The target is a glycerophosphodiester phosphodiesterase family protein from Oenococcus oeni, possibly one domain of it: YTNVFAHHGYKLVAPENTLPSFQAALNYPVNGLEMDLQMTADGELVIIHDEKIDRTSNGSGFVKDKTLSELKKLDFGSWFSKKFKNVRILTFEEYLDWLYSIDYDRMLLIELKTDHFDYPGIEKKVLQIIKKFSAAKWQIVLQ

The starting design is an 87-residue minibinder: DPPATLHWLYVLTFDADPAENTLDITIRAEPRRSRSDDSPSPSDVIRRVQSLLADVAEVFAGGGVVRVEERVNDDGSAESRIRIEFR

Structure prediction before any mutation:
């Protein structure tokens, strides 16, 4: 089998990088899940592809300029379909907590920007969060 | 303007041994399967692995003794292993 990753979840049927999208992807025999991380103004890791929230939410501006609390108030689903009204942005920890609760044991591809110019300390933050789930059976793949 | 770039994959595995009171963390660097014209040099990959090793040691060591060993596999790939012995 070729390695098949669900990039941002199953974005043909649900808004990318949201819990519904990842849940939909796990209905298929994918080898792993892929997601992108951005860091908030207050140092929290959230799952979103773009540096700006404008395309995938009802807000505007850069992730790095907003706190987690501000982002959690926004709708990240209606841009895709009204069926997904009020879907909330996921933190990296919430994502791992969900996967751990369902005994996920496949690959988790995490894009770490190798330049580190936008988010100092992101590698350590990712590792600190992963450490909380040390009994997990997933395989971590960093890029 | 941003070109497609070849990224390296850094595969981390964790192996705790309660009987020995150790945690082994293996970092294996693999080229991403891509048709990109550019790839990082071996020295760039080594620097990134060393930086990642330092972060892993800082986050996981918790005052334990850290040993690092490296090996080159028959296919030319390299991996680094951190063994943490907790006191």
């Amino acid at each position: 089998y070729t390695n098949v990753f669900a990039h941002h979840g199953y974005k043909l049927v649900a808004p990318e990088n949201t819990l519904p999208s990842f849940q939909a992807a796990l209905n298929y025999p994918v080898n792993g899940l892929e997601m992108d991380l951005q860091m908030t103004a207050d140092g929290e890791l959230v799952i979103i592809h773009d540096e700006k929230i404008d395309r995938t939410s009802n807000g505007s501006g850069f992730v790095k300029d907003k706190t987690l609390s501000e982002l959690k108030k926004l709708d990240f689903g209606s841009w895709f379909s009204k069926k997904f009204k009020n879907v909330r942005i996921l933190t990296f920890e919430e994502y791992l907590d969900w996967l751990y609760s369902i005994d996920y044991d496949r690959m988790l591809l995490i894009e770490l920007k190798t330049d580190h110019f936008d988010y100092p300390g992101i590698e350590k933050k990712v590792l600190q969060i992963i450490k909380k789930f040390s009994a997990a059976k997933w395989q971590i793949v960093l890029q | 303007d941003p070109p497609a770039t070849l990224h390296w994959l850094y595969v981390l595995t964790f192996d705790a041994d309660p009987a020995e009171n150790t945690l082994d963390i293996t970092i294996r660097a693999e080229p991403r399967r891509s048709r990109s014209d550019d790839s990082p040099s071996p020295s760039d990959v080594i620097r990134r692995v060393q930086s990642l090793l330092a972060d892993v040691a800082e986050v996981f060591a918790g005052g334990g003794v850290v040993r690092v060993e490296e090996r080159v596999n028959d296919d030319g790939s390299a991996e680094s292993r951190i063994r943490i012995e907790f006191r």

The site pairs a target strand (Gln139 to Gln143) with a helix carrying Glu123, Lys124, Leu127, Gln128, Ile130 and Lys131. The binder's first strand runs along the target strand, and its first helix lies against the target helix. Below, residues numbered above 100 belong to the target and all others to the binder. None of these binders has been made or assayed; structures and outcomes alike are computed.

## Mutant 1

The starting design is the first template. In F14M+R48L+V59L+F60Y, the outgoing Phe14 touches Ile130, Val59 and Phe60 meet Leu127 and Lys131, and Arg48 has no steady partner. Predicted recognition of the target is far poorer. No reliable pose emerges; the hydrophobic contacts may depend on shape, but no single replacement can be blamed.

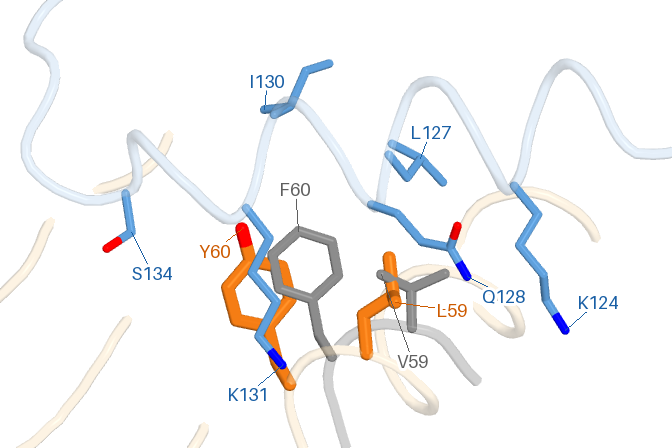
V59L and F60Y, old side chains gray and new ones orange, with target residues including Leu127 and Lys131 in blue. Only one of the repeated predictions is pictured each time, with dashes for its possible hydrogen bonds; some don't hold up in repeat predictions, and the text doesn't count them.

## Mutant 2

L9H+F60M changes Leu9, which rests on Val141 and Gln143, and Phe60, which covers Leu127 and Lys131. This mutant is predicted to bind much less strongly. Its placement is uncertain, perhaps because the strand loses a nonpolar contact just as the helix loses an aromatic one.

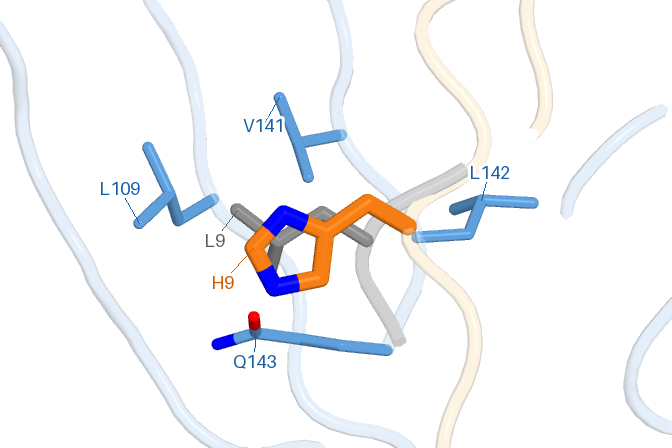
L9H beside target Val141, Leu142 and Gln143.

## Mutant 3

L52A+V56T+V59P+F60D alters the binder helix, where Leu52 grazes Leu142 and the other three surround Leu127. The set is expected to weaken the complex greatly. No bound arrangement is well defined. Proline may distort the helix, and threonine and aspartate are unlikely partners for a leucine.

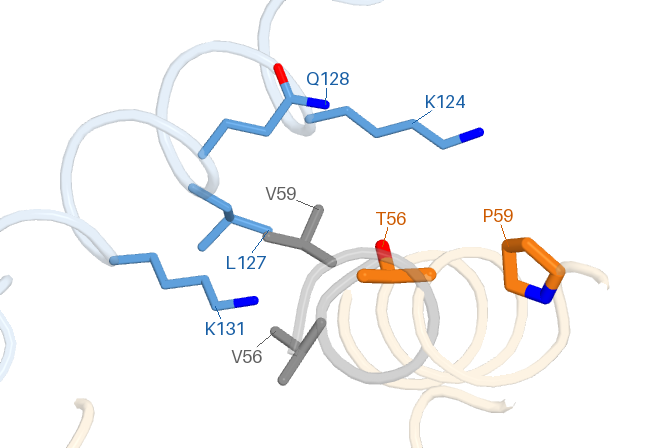
V59P and V56T laid onto the template's pose, near target Lys124, Leu127 and Lys131.

## Mutant 4

R32N+L52V+E58N+V59F replaces Glu58, salt-bridged to Lys124, and Val59, seated among Lys124, Leu127 and Gln128. Arg32 and Leu52 make little or no contact. Relative to the template, the modelled association is far weaker. There is no dependable pose, but a lost charge pair and crowding by phenylalanine are plausible causes.

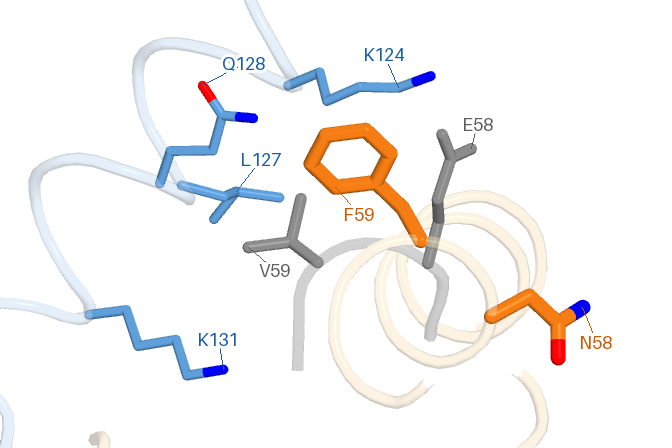
V59F and E58N facing target Lys124, Leu127 and Gln128.

## Mutant 5

T5R+L53V changes a loop threonine and a helix leucine, neither in steady contact with the target. The binder is predicted to gain affinity over the template. Neither new side chain finds a steady partner, so their contacts do not explain the gain. This mutant becomes the template.

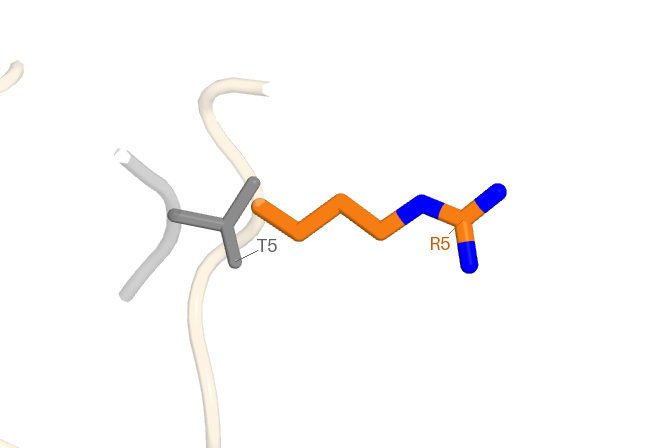
T5R, with no target residue near enough to draw.

## Mutant 6

The next change is F14Y+D55L+E58S+V59A. Phe14 lies on Ile130, while Asp55, Glu58 and Val59 all meet Lys124. The computed outcome is a steep decline in binding. The binder cannot be placed reliably, possibly because the helix gives up both a salt bridge and part of its packing.

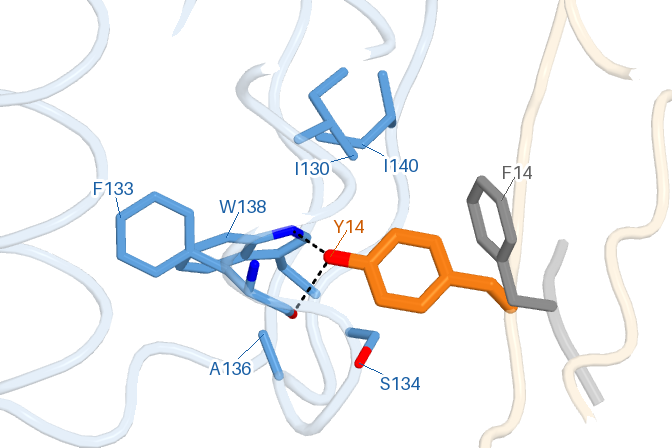
F14Y near target Ile130, Phe133 and Ile140.

## Mutant 7

Y10P+V11I+L12Y+R48Y mostly affects the strand: Tyr10 and Leu12 make backbone hydrogen bonds to Leu142 and Ile140, and Val11 touches Gln139 and Val141. In this template, Arg48 pairs with Glu123. Predicted recognition is poorer. The pose shifts: Tyr12 bonds to Leu142, Ile11 meets Gln143, Tyr48 has no partner, and Arg5 reaches Asp118 and Glu123. Proline lacks an amide hydrogen, which may force the strand to pair differently.

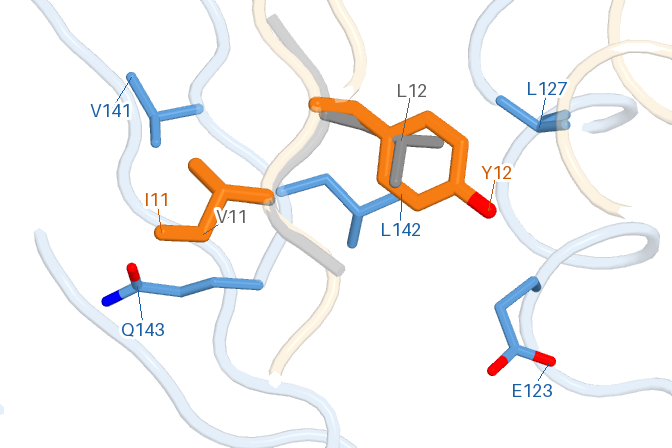
L12Y and V11I near target Leu127, Leu142 and Gln143, with the old binder laid onto the new pose.

## Mutant 8

Y10T+D15R replaces Tyr10, which bonds to and leans on Leu142, and Asp15, which has no steady contact. The mutant is predicted to bind less strongly. The binder moves, yet Thr10 keeps both interactions and Arg15 stays free, leaving the cause unclear.

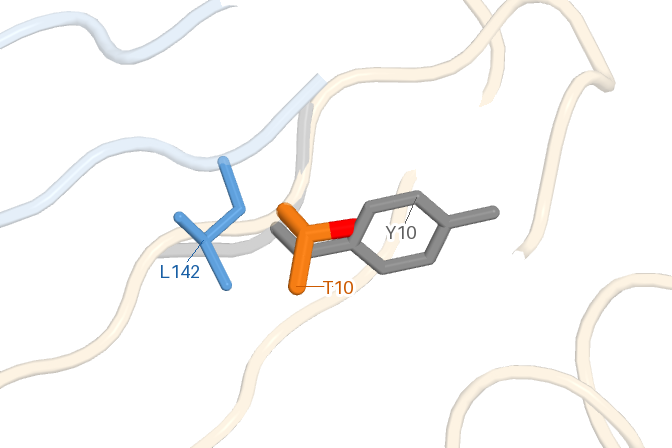
Y10T beside target Leu142.

## Mutant 9

E58Q+V59D changes the salt-bridge partner of Lys124 and the valine against Leu127 and Gln128. The pair is expected to weaken the complex severely. No clear pose results. Despite the nearby lysines, moving the negative charge to position 59 probably puts it where nonpolar packing is needed.

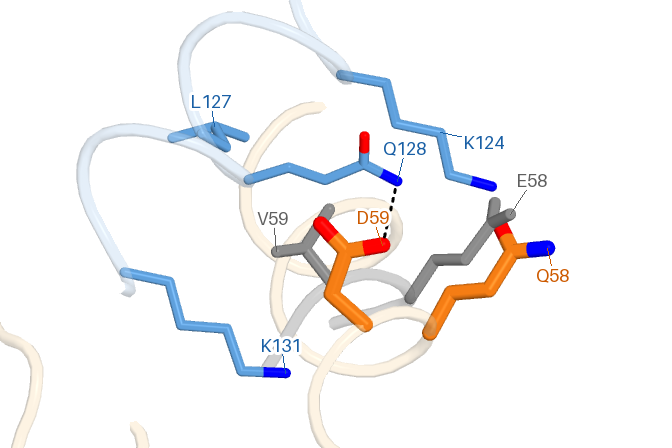
V59D and E58Q near target Lys124, Leu127 and Lys131.

## Mutant 10

L9Q+Y10W+L52E+V56I replaces Leu9 (on Val141 and Gln143), Tyr10 (on Leu142), Leu52 (brushing Leu127 and Leu142) and Val56 (on Leu127). Relative to the template, the predicted association is much weaker. Trp10 and Ile56 keep the old contacts, but Gln9 holds only Val141, Glu52 has no partner, and Glu58 stops packing against Lys124. Polar groups beside hydrophobic target residues may be the cost.

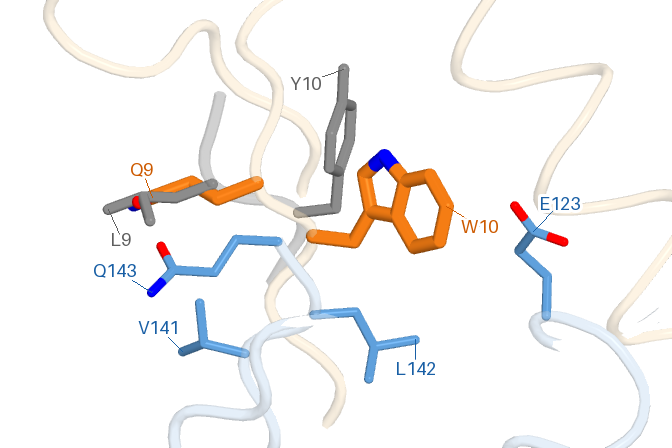
Y10W and L9Q along target Val141, Leu142 and Gln143.

## Mutant 11

In W8F+Y10T+L12I+G62D, the outgoing Trp8 grazes Leu142 and Gln143, Tyr10 and Leu12 pair with the target strand, and Gly62 has no steady contact. The binder shows a predicted gain in affinity. Phe8 stays peripheral, Thr10 and Ile12 keep the backbone bonds, Arg32 reaches Gln143, and Asp62 forms a salt bridge with Lys131. That bridge is a plausible contributor, though no mutant isolates it. All four replacements enter the template.

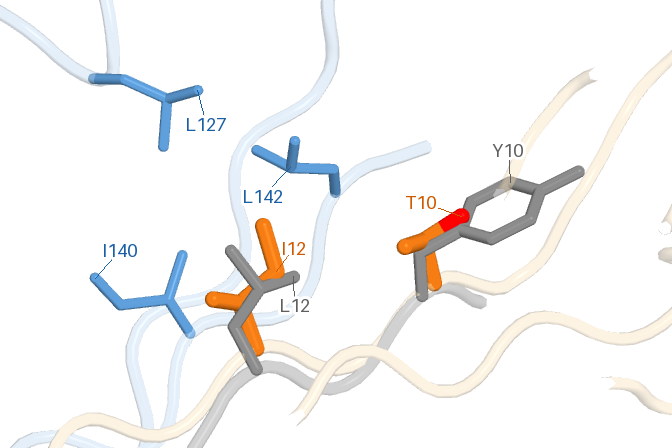
L12I and Y10T near target Leu127, Ile140 and Leu142.

## Mutant 12

The binder next receives R5E+V11I+E58H+V59A. Arg5 now lies against Thr114 and Asp115, Val11 against Gln139, and Glu58 and Val59 against the target helix. The modelled outcome is a large decline in binding. No pose is trustworthy. Glu5 may repel Asp115, while the helix probably loses its hold on Lys124 and some packing.

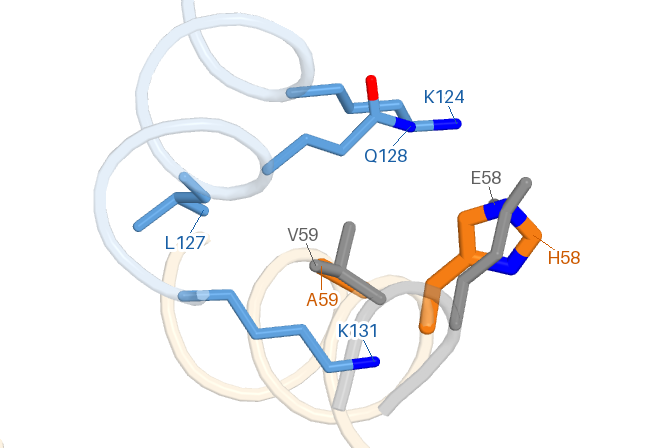
V59A and E58H opposite target Lys124, Leu127 and Gln128.

## Mutant 13

R5Y+L9F+T13S+E58Y replaces Arg5 (on Thr114 and Asp115), Leu9 (on Val141 and Gln143), Thr13 (on Gln139) and Glu58 (paired with Lys124). Computed recognition is far poorer. The binder has no settled position, possibly because bulky rings fit badly where two charged residues and a leucine sat.

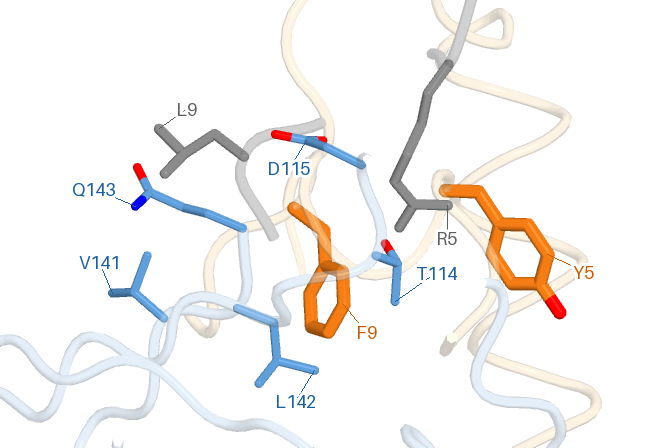
R5Y and L9F laid onto the template's pose, near target Thr114, Asp115 and Val141.

## Mutant 14

V11G+F14Y changes the strand residues touching Gln139 and Ile130, respectively. The mutant is expected to bind far less strongly. Tyr14 stays on Ile130 and takes over the Ile140 backbone bond from Ile12, Gly11 only skims Leu142, and Leu9 leaves Val141. Glycine may loosen the strand, although the added hydroxyl could also matter.

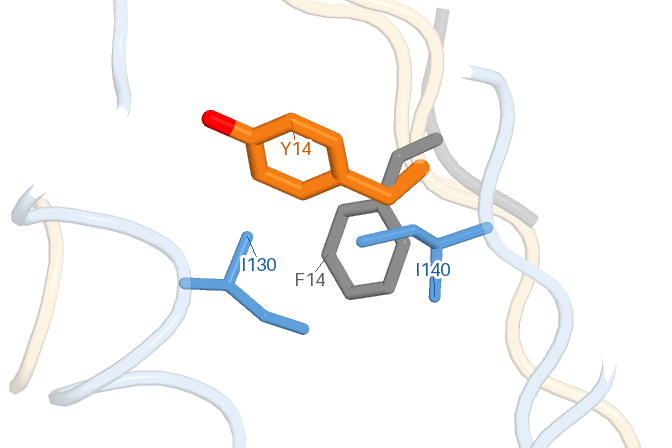
F14Y by target Ile130 and Ile140, with the old binder laid onto the new pose.

## Mutant 15

F8L+I12L+R32Q+R48L replaces the peripheral Phe8, Ile12 (on Leu142), Arg32 (on Gln143) and Arg48 (salt-bridged to Glu123). The set is expected to weaken the complex. Both strand leucines preserve the earlier contacts, whereas Gln32 hardly reaches Gln143 and positions 48 and 52 lose Glu123. The missing arginines are therefore the likelier cause.

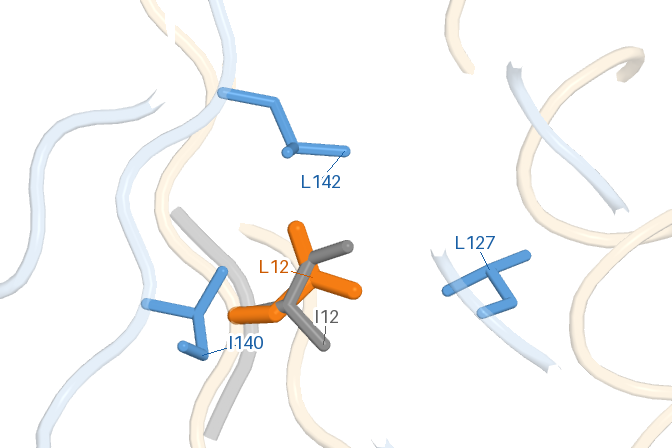
I12L among target Leu127, Ile140 and Leu142.

## Mutant 16

In A4S+T13V+D15R+F60W, the outgoing Ala4 has no steady partner, Thr13 touches Gln139, Asp15 grazes Lys137, and Phe60 covers Leu127 and Lys131. Relative to the template, the predicted association is stronger. The pose shifts, and Ile12 takes the Leu142 backbone bond from Thr10. Ser4 meets Asp118, Val13 meets Val141, Arg15 hydrogen-bonds to Gln139, and Trp60 keeps the old partners. Arg5 gains Ile122 and Phe14 gains Leu127. The new strand register may seat the whole binder better, and all four replacements are carried forward.

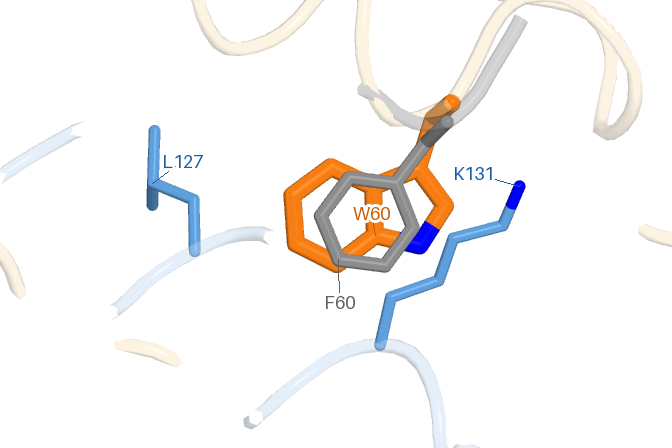
F60W against target Leu127 and Lys131.

## Mutant 17

The change is T10S+R15A, where Thr10 now only brushes Leu142 and Gln143, and Arg15 bonds to Gln139. The predicted outcome is a decline in binding. Ser10 behaves like threonine, but Ala15 has no partner and Arg5 leaves Ile122. Losing the Gln139 hydrogen bond is a likely reason.

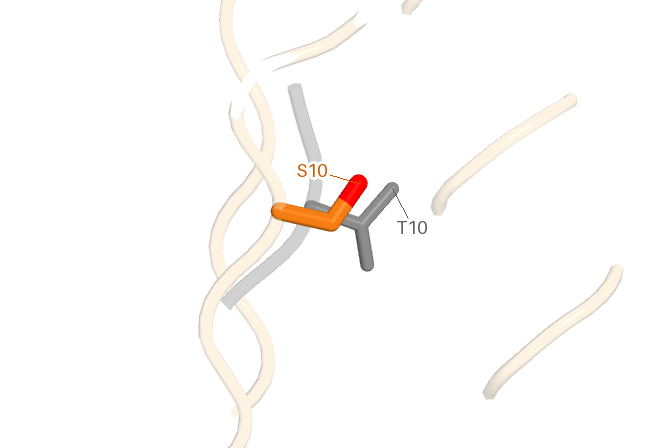
T10S, with no target residue close enough to show.

## What the predictions favor

The best design is mutant 16, which accumulates T5R+L53V, W8F+Y10T+L12I+G62D and A4S+T13V+D15R+F60W and is predicted to bind far better than the start.

Its sequence is: DPPSRLHFLTVIVFRADPAENTLDITIRAEPRRSRSDDSPSPSDVIRRVQSLVADVAEVWADGGVVRVEERVNDDGSAESRIRIEFR

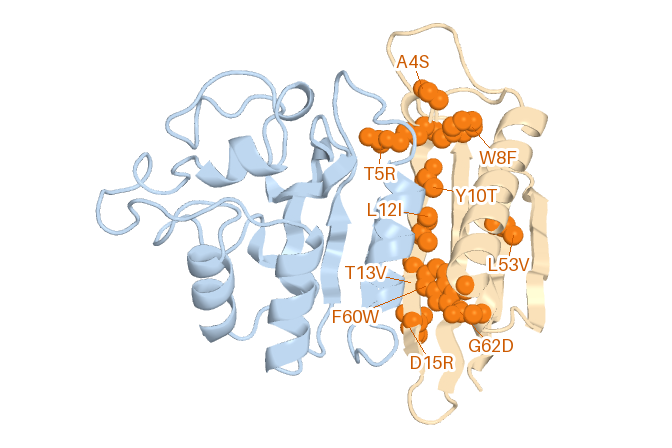
The final complex, target pale blue and binder pale orange, with side chains that differ from the start as orange spheres.

The predictions favor a binder strand that pairs with the target backbone, here through Ile12 to Leu142 and Phe14 to Ile140. Nonpolar side chains at positions 12 to 14 cover Leu142, Val141 and Ile130. On the helix, valines at 56 and 59 and an aromatic ring at 60 gather around Leu127.

Around this core, they favor complementary charge: Arg48 for Glu123, Glu58 for Lys124 and Asp62 for Lys131. Long hydrogen-bond donors extend the interface, with Arg15 reaching Gln139 and Arg5 reaching Thr114 and Asp118 in the target loop.

They disfavor proline or glycine in the pairing strand, and acidic residues in the hydrophobic patch. Every mutant that replaces Phe14, Glu58 or Val59 fares far worse, as does every one that replaces Leu9 while it rests on Val141, though always alongside other replacements. Context also matters: Y10T and D15R lose as a pair, yet each belongs to a set with a predicted gain, so avoid judging a replacement from one combination.